# Fitting a nanobody to a bacterial ribonuclease P protein

How does a binder grip a surface that mixes greasy side chains with charged and polar ones? It has to cover the first kind without stranding the second away from water. That is the problem at this site on the ribonuclease P protein component from the Bacteroidota/Chlorobiota group, where helices, strands and loops meet. All structures and binding effects here come from computation rather than measurement.

Target: MKQYGLSAAERIKRKKDFELVYNKGYVLISPSKKLKAIYYAESQAEDPGVKTAYAVARKSGKAVWRNRIKRLMRESYRLNKSILTEPCNENKIKLLLVFASHTMNQTRNKKVKLNEVMPEVVELMKKVKDRLELK

Starting nanobody: EVQLVESGGGLVQPGGSLRLSCVGSGRINRLFIRGWYRQAPGQEPEFLARIRSFGSTKYADSVKGRFTISRDLAKSTVYLQMDYLKPEDTAVYYCNAGDGPDDREAWGQGTQVTVSS

The two are predicted to dock like this:
């Protein structure tokens, strides 16, 4: 059972998919403003489900710190992905979803743990779900 | 380009039934087919029924209980089942689609429904 797995097929890989998200996607900011989500959705998809990517601005910190933040966001999504994967699969929706840093940086957030990141990611996922439902 | 095609209209006697279909073609996956409107000559378009992306429905009071919206996700098709038709249901029926909060709505060419003896 891969209930909490995150395969390569669940990642945004194609240039055209990144272009769709960044050119036509919608932005949601977490309540603390530390993180944001950018998402794009298609109806009636032949390949329904959720594909994700994770971005942390280069200027926000050193590479090791940025990669840790990406891993924490990815882990937070992985453990909670059914919030979005179940409704998207059931309704033939393809969702492209980027989690990104917003105000979070290494100077103000030097030692970040999963229990600080996960609530932010989950709240963004719930906001995305609510916006999709209203379409 | 995205095209919406309504079909299933026609002439029916009062009390009869019709089932309309709205089929998307082209790159329809960019749009969410939302529902149905109608327009009689000299009138403003009237909302009839909507189906949202997670399947919830809404109906105008004028048709609630007589009309049923449904969809076939595999065929990219949205249906309007119209029962107990009345002469005042005579109009051109249109389906509609959009692609999100900043989207542009797409409309079909319409299908004529005439309810007459």
């Amino acid at each position: 059972m891969k209930q909490y797995g995150l395969s390569a097929a669940e990642r945004i890989k194609r240039k055209k998919d990144f272009e769709l998200v960044y050119n036509k996607g919608y932005v949601l900011i977490s309540p603390s403003k530390k993180l944001k989500a950018i998402y794009y959705a298609e109806s009636q998809a032949e390949d329904p489900g959720v594909k994700t990517a994770y971005a942390v601005a280069r200027k926000s910190g050193k590479a090791v710190w940025r990669n840790r933040i990406k891993r924490l966001m990815r882990e937070s999504y992985r453990l909670n992905k059914s919030i979005l994967t179940e409704p998207c699969n059931e309704n033939k929706i393809k969702l492209l979803l980027v989690f990104a840093s917003h105000t979070m940086n290494q100077t103000r957030n030097k030692k970040v743990k999963l229990n600080e990141v996960m609530p932010e990611v989950v709240e963004l996922m719930k906001k995305v779900k609510d916006r999709l439902e209203l379409k | 380009e995205v095209q919406l095609v309504e079909s299933g209209g026609g002439l029916v006697q009062p009390g009869g039934s019709l089932r309309l279909s709205c089929v998307g073609s082209g790159r329809i996956n960019r749009l969410f087919i939302r529902g149905w409107y109608r327009q009689a000559p000299g009138q403003e378009p009237e909302f009839l029924a909507r189906i949202r992306s997670f399947g919830s429905t809404k109906y105008a009071d004028s048709v609630k209980g007589r009309f049923t919206i449904s969809r076939d996700l595999a065929k990219s098709t949205v249906y309007l089942q119209m029962d107990y038709l009345k002469p005042e249901d005579t109009a051109v029926y249109y389906c509609n689609a959009g692609d999100g909060p900043d989207d542009r709505e797409a409309w079909g060419q319409g299908t004529q429904v005439t309810v007459s003896s």

Numbering runs sequentially along each chain, without an antibody scheme. At the outset, the binder's CDR1 loop lies against target Ala41 to Ser43, CDR2 meets the target's C-terminal end, and CDR3 reaches target Tyr26. Each candidate is compared with the parent sequence, meaning the best design so far.

## R52Q

What happens when CDR2 trades a positive arginine for a neutral glutamine? The change is expected to reduce affinity sharply. Binder Arg52 rests against target Lys135, so removing a like charge might seem helpful. Yet the candidate has no reliable bound pose, leaving no new contacts to explain the loss.

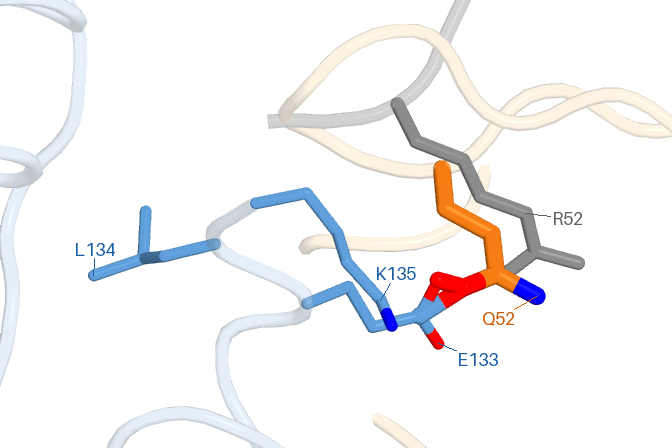
R52Q near target Glu133, Leu134 and Lys135, with the old side chain gray, the new one orange and target residues blue. In every panel, a dashed line is a polar contact in that particular model; some don't hold up in repeat predictions, and the text doesn't count them.

## L31I

Can CDR1 swap a leucine for its isomer? This candidate is inferior by the score. Binder Leu31 hydrogen-bonds to target Ser43 through its backbone, whereas with isoleucine the complex cannot be placed with confidence. Isoleucine branches closer to the main chain, which may disturb the loop shape behind that bond.

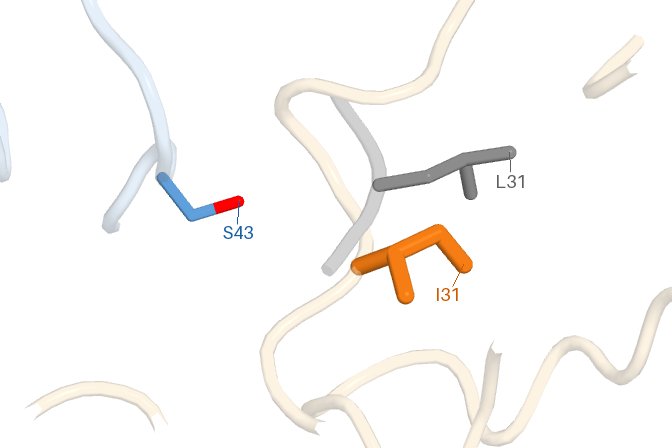
L31I beside target Ser43.

## D99I/G100A

How does CDR3 fare with two more hydrophobic residues? Together they are expected to enhance affinity, and the candidate becomes the parent sequence. Binder Asp99 and Gly100 only graze target Tyr26 and Lys135, and their replacements make no lasting contact.

The gains appear in CDR1, where binder Ile28 now packs and hydrogen-bonds with target Gln44, and binder Ile33 meets target Glu133. Binder Arg30 also no longer sits close to the like charge of target Lys24. The benefit therefore looks indirect, and neither change can be credited alone.

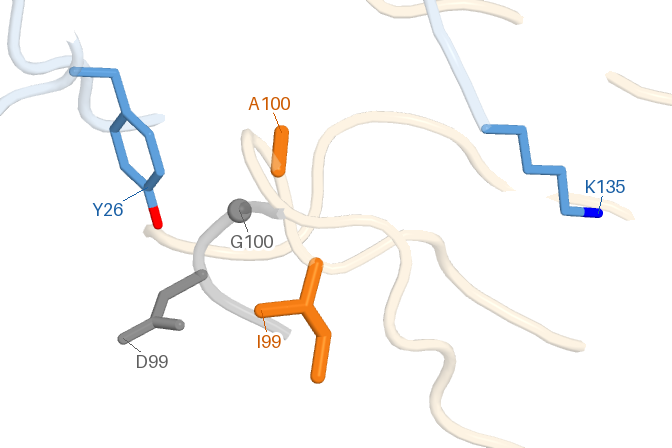
D99I/G100A with target Tyr26 and Lys135.

## F54I

Can an aliphatic side chain stand in for the ring in CDR2? Predicted affinity falls steeply. Binder Phe54 nestles among target Pro87, Cys88, Asn91, Ile93, Lys129, Leu132 and Glu133, while the isoleucine candidate finds no dependable pose. A shorter, branched side chain probably cannot span this largely nonpolar pocket as a flat ring does.

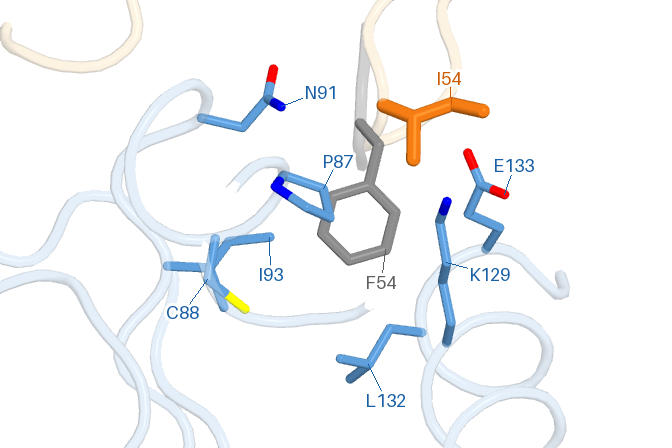
F54I overlaid on the parent's pose, among target residues including Pro87, Ile93 and Leu132.

## R52G

What if position 52 has no side chain at all? The candidate is superior by the score and is carried forward. In the current parent sequence, binder Arg52 lies against target Glu133 and bonds to its backbone. Glycine hardly reaches that residue, but the binder's Phe54 backbone and Ser56 now hydrogen-bond to it. Binder Ile33 loses its packing on Glu133, and binder Arg50 leaves target Lys135.

Since glutamine fares badly here, losing the charge is unlikely to be the whole explanation. Glycine's small size or flexibility may let the loop settle around Glu133.

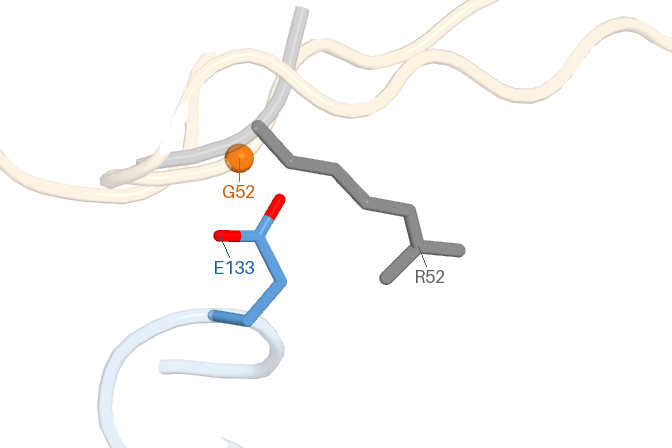
R52G beside target Glu133.

## I33V

Does trimming one carbon from this CDR1 residue matter? Expected affinity is essentially unchanged, so Ile33 stays. Both side chains pack against target Leu134, and valine adds packing and a backbone hydrogen bond with target Lys135. Extra contacts need not make a better design.

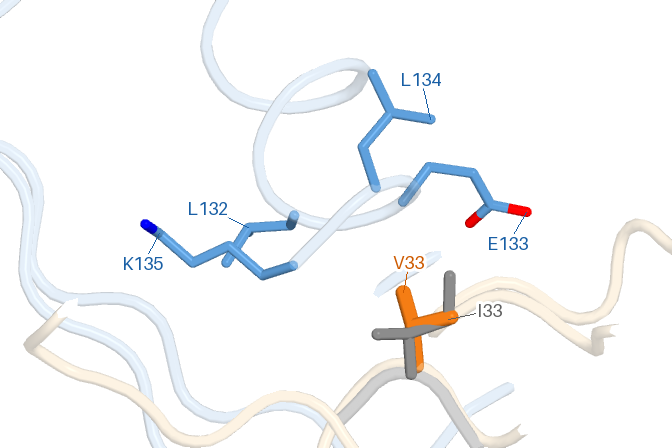
I33V alongside target Leu132 to Lys135.

## D103Y

What comes of exchanging a CDR3 acid for an aromatic ring? The candidate is far inferior by the score. Binder Asp103 only brushes target Lys135, whereas tyrosine packs against target Leu134. Binder Phe32 gains contact with target Leu132, but binder Pro101 loses its backbone hydrogen bond to target Tyr26. That lost bond, or the removal of a negative charge near a lysine, may outweigh the added packing.

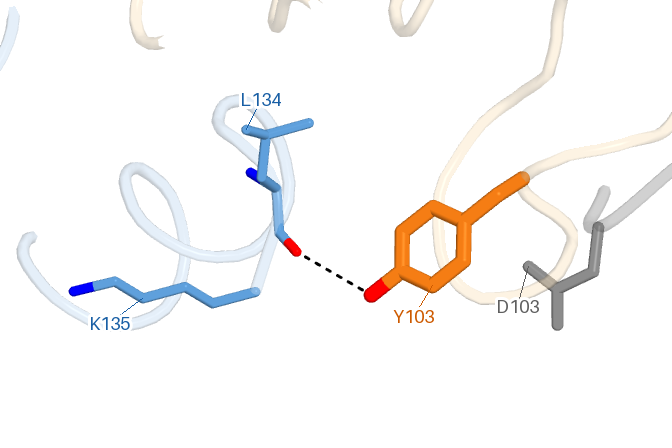
D103Y near target Leu134 and Lys135, with the parent overlaid on the new pose.

## I28G/G52F

How does the binder respond to less bulk in CDR1 and more in CDR2? A large reduction in affinity is expected. Binder Ile28 packs on target Gln44 and bonds through its backbone to Ser43 and Gln44, while glycine keeps no stable contact. The nanobody docks differently, with its Phe52 against target Asn23 instead of near Glu133. Either change could be responsible.

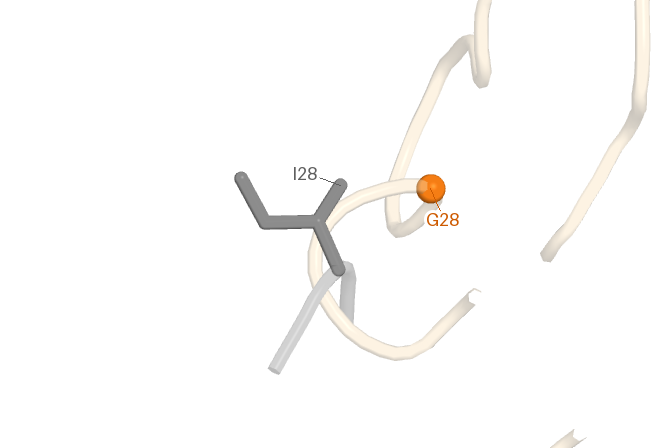
The I28G change, with the parent overlaid on the new pose and no target residue close enough to draw.

## G52L/F54H

Can CDR2 take a leucine at 52 together with a histidine at 54? The score ranks this candidate far below the parent sequence. No trustworthy pose emerges to replace the pocket contacts of binder Phe54 or its backbone bond to target Glu133. Histidine is smaller and more polar than phenylalanine, and leucine could crowd the loop, but their effects cannot be separated.

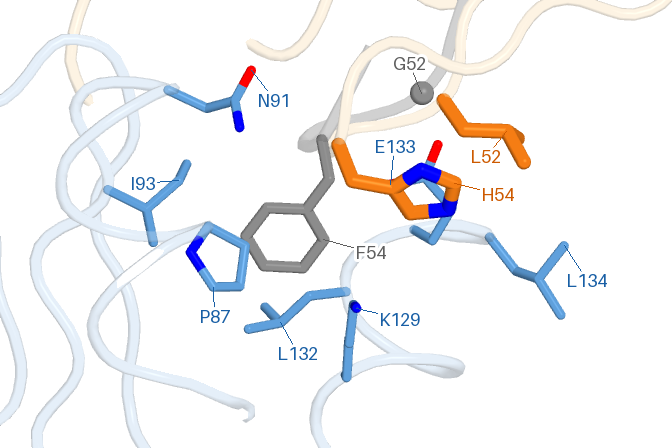
G52L/F54H overlaid on the parent's pose, near target residues including Ile93, Leu132 and Glu133.

## S53Y

What does a large aromatic residue do in place of CDR2's small Ser53? It is expected to reduce affinity. The serine hydrogen-bonds to the backbone of target Leu132, whereas tyrosine packs against target Ser43, Ile93 and Leu132. Meanwhile, binder Ile28 and Asn29 each lose a backbone bond to Ser43, and Ile28 stops packing on target Gln44. The ring may be bulky enough to nudge CDR1 away.

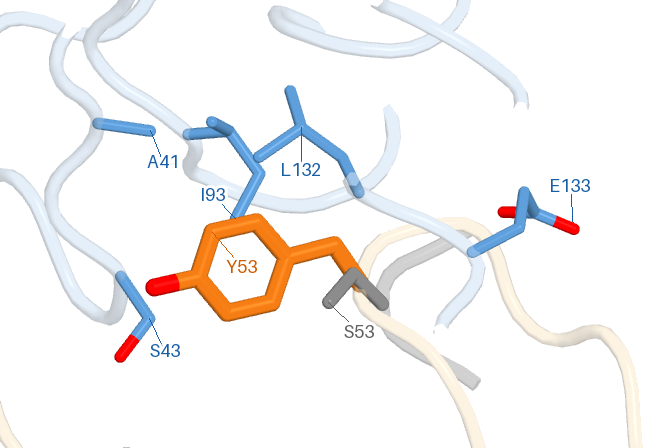
S53Y among target Ala41, Ser43, Ile93, Leu132 and Glu133.

## N29E/F54L

What follows from an acid in CDR1 paired with a leucine in CDR2? Modelled affinity drops heavily. In the parent sequence, binder Asn29 makes hydrogen bonds with target Ser43 and Gln44, and binder Phe54 fills its pocket. The candidate's pose shifts, putting Glu29 against target Arg131 and Leu54 against target Tyr22 and Ile38. Both original footholds are lost, though which change drives the move is unknown.

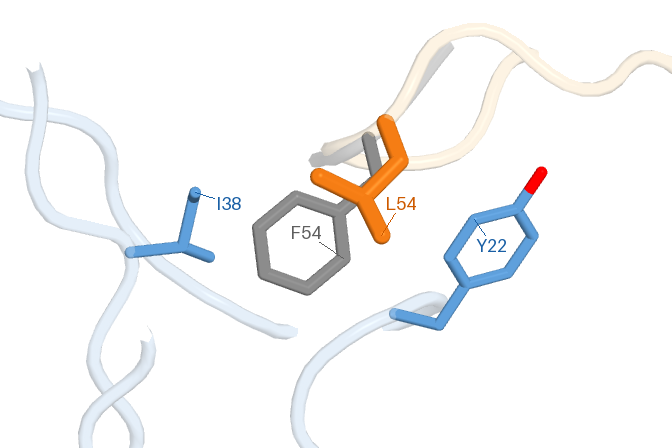
The F54L change near target Tyr22 and Ile38, with the parent overlaid on the new pose.

## S53L

How does leucine do at position 53? This change is expected to enhance affinity, and it joins the parent sequence. Serine's bond to the target Leu132 backbone gives way to packing against target Ser43, Ile93 and Leu132. The backbones of binder Leu53 and Gly55 also gain hydrogen bonds to target Glu133, although binder Phe54 loses touch with target Asn91.

Leucine reaches the same three residues as tyrosine without costing CDR1 its bonds. This suggests a space suited to a medium-sized hydrophobic side chain.

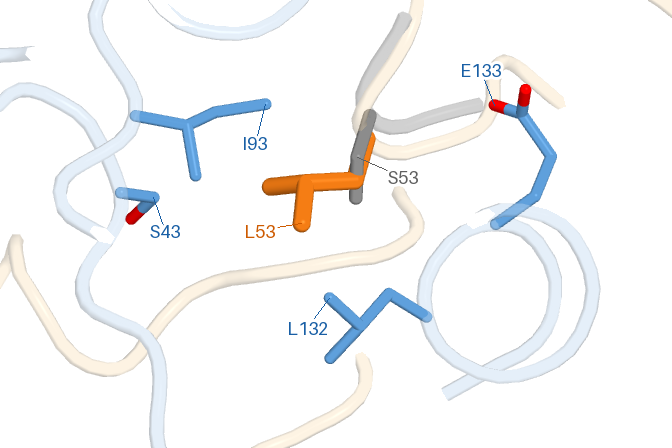
S53L with target Ser43, Ile93, Leu132 and Glu133.

## I28Y/P101F

What is the effect of adding aromatic rings to both CDR1 and CDR3? The pair is markedly inferior by the score. Tyr28 keeps none of binder Ile28's hold on target Ser43 and Gln44. Binder Pro101 packs against target Lys24, Tyr26 and Tyr40 and bonds to Tyr26, while Phe101 meets only target Ala41.

Binder Phe54 regains target Asn91, but binder Ile33 leaves Leu134, and binder Leu53 loses its Ser43 packing and Glu133 bond. The interface seems broadly loosened, with neither change tested alone.

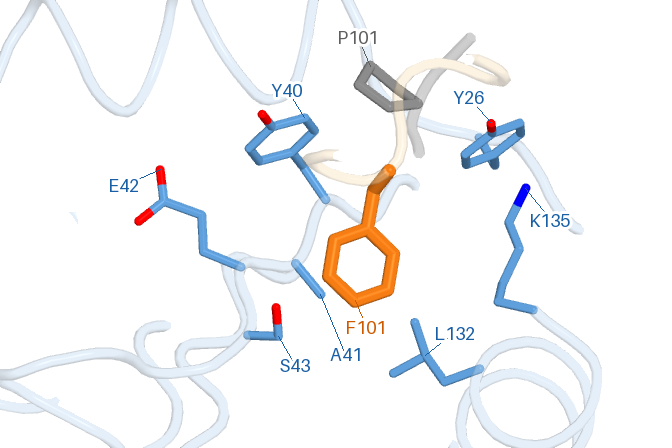
The P101F change with target residues including Tyr26, Tyr40 and Ala41.

## F54M

Can flexible methionine do the work of phenylalanine? It is expected to reduce affinity greatly. Binder Met54 retains most of the pocket contacts but loses target Cys88 and the backbone bond to target Glu133. Binder Gly55 also loses its Glu133 bond, and binder Asp103 no longer packs on target Tyr26. As with isoleucine, hydrophobicity alone appears insufficient, and the ring's shape may be what holds the loop in place.

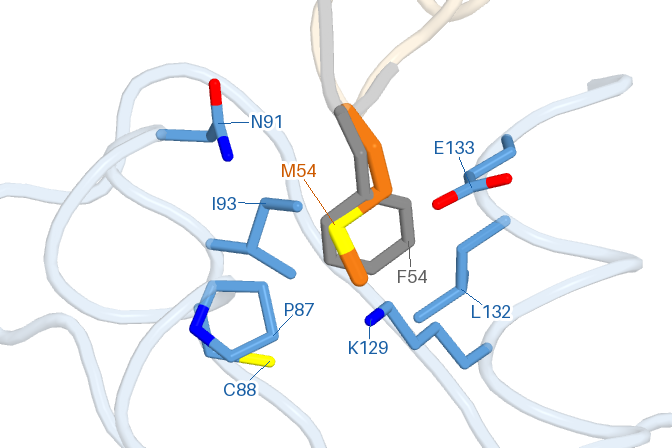
F54M among target residues including Pro87, Cys88, Ile93 and Glu133.

## G52D/L53I

How does CDR2 handle an aspartate next to an isoleucine? This candidate is much inferior by the score. In the parent sequence, binder Gly52 sits just by target Glu133, and binder Leu53 packs on target Ser43, Ile93 and Leu132. The candidate yields no convincing pose. Aspartate might repel Glu133, or isoleucine might fit poorly, and the result cannot distinguish the two.

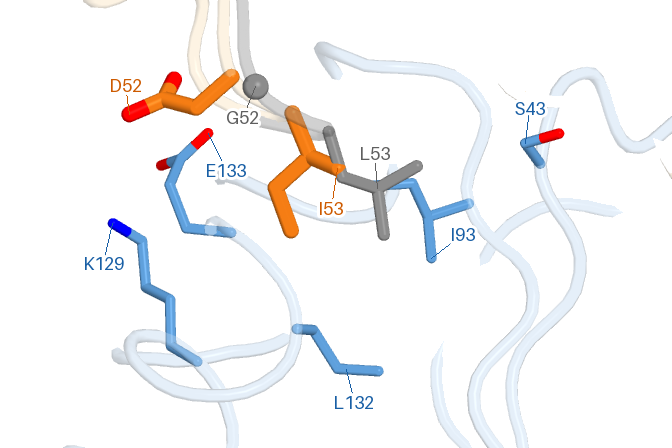
G52D/L53I overlaid on the parent's pose, near target Ser43, Ile93, Lys129, Leu132 and Glu133.

## G55N

What does a polar side chain bring to position 55 of CDR2? The prediction is a severe loss of affinity. Binder Asn55 hydrogen-bonds to target Asn91, replacing glycine's backbone bond to target Glu133. Binder Leu53 loses its Glu133 bond too, and binder Ile33 loses the packing and backbone bond it now has with target Lys135. Glycine probably permits a turn shape that supports these contacts.

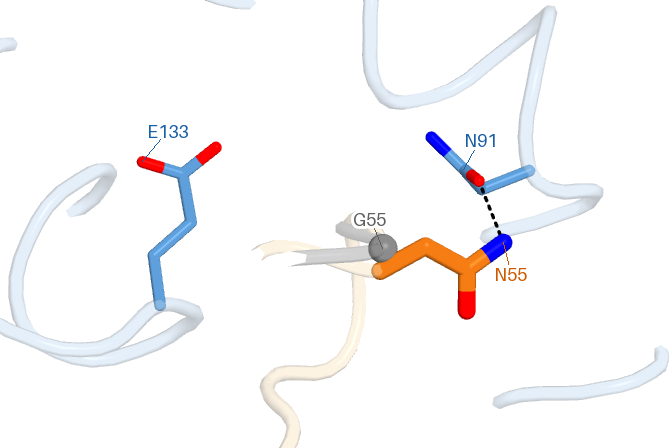
G55N with target Asn91 and Glu133.

## What this target wants

The best design carries R52G/S53L/D99I/G100A. It is far superior to the starting nanobody by the score, and its interface is predicted with confidence.

Final nanobody: EVQLVESGGGLVQPGGSLRLSCVGSGRINRLFIRGWYRQAPGQEPEFLARIGLFGSTKYADSVKGRFTISRDLAKSTVYLQMDYLKPEDTAVYYCNAGIAPDDREAWGQGTQVTVSS

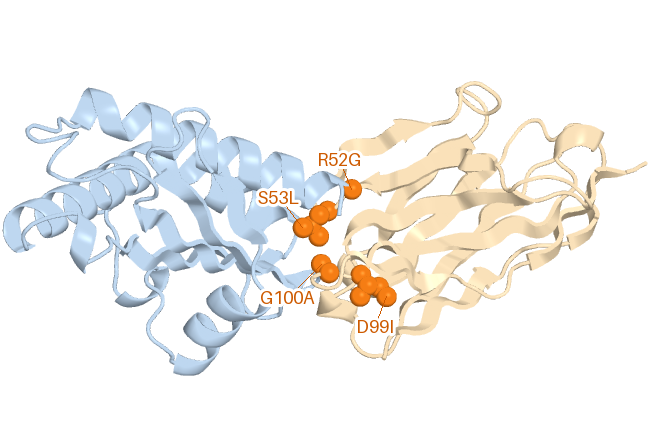
The final complex, with the target pale blue, the binder pale orange and side chains that differ from the start as orange spheres.

The predictions favor a CDR2 with phenylalanine at 54, in the pocket around target Pro87, Ile93 and Leu132, and leucine beside it at 53. Glycines at 52 and 55 appear to let the loop's backbone and Ser56 surround target Glu133 with hydrogen bonds.

In CDR1, they favor keeping Ile28, Asn29 and Leu31, which bond to the target's Ser43 and Gln44 segment. Binder Phe32 packs alongside, and position 33 accepts isoleucine or valine against target Leu134. In CDR3, the Ile99 and Ala100 pair seems to help indirectly, while Pro101 and Asp103 engage target Tyr26, and Asp103 forms a salt bridge with target Lys135. Binder framework residues Arg71, Leu73 and Ser76, none of them varied, add contacts with target Asn91, Lys92 and Gln44.

The predictions disfavor replacing Phe54, glutamine at 52, tyrosine at 53 or 103, isoleucine at 31 and asparagine at 55. Above all, they argue against gaining one local contact at the cost of the backbone hydrogen bonds around it.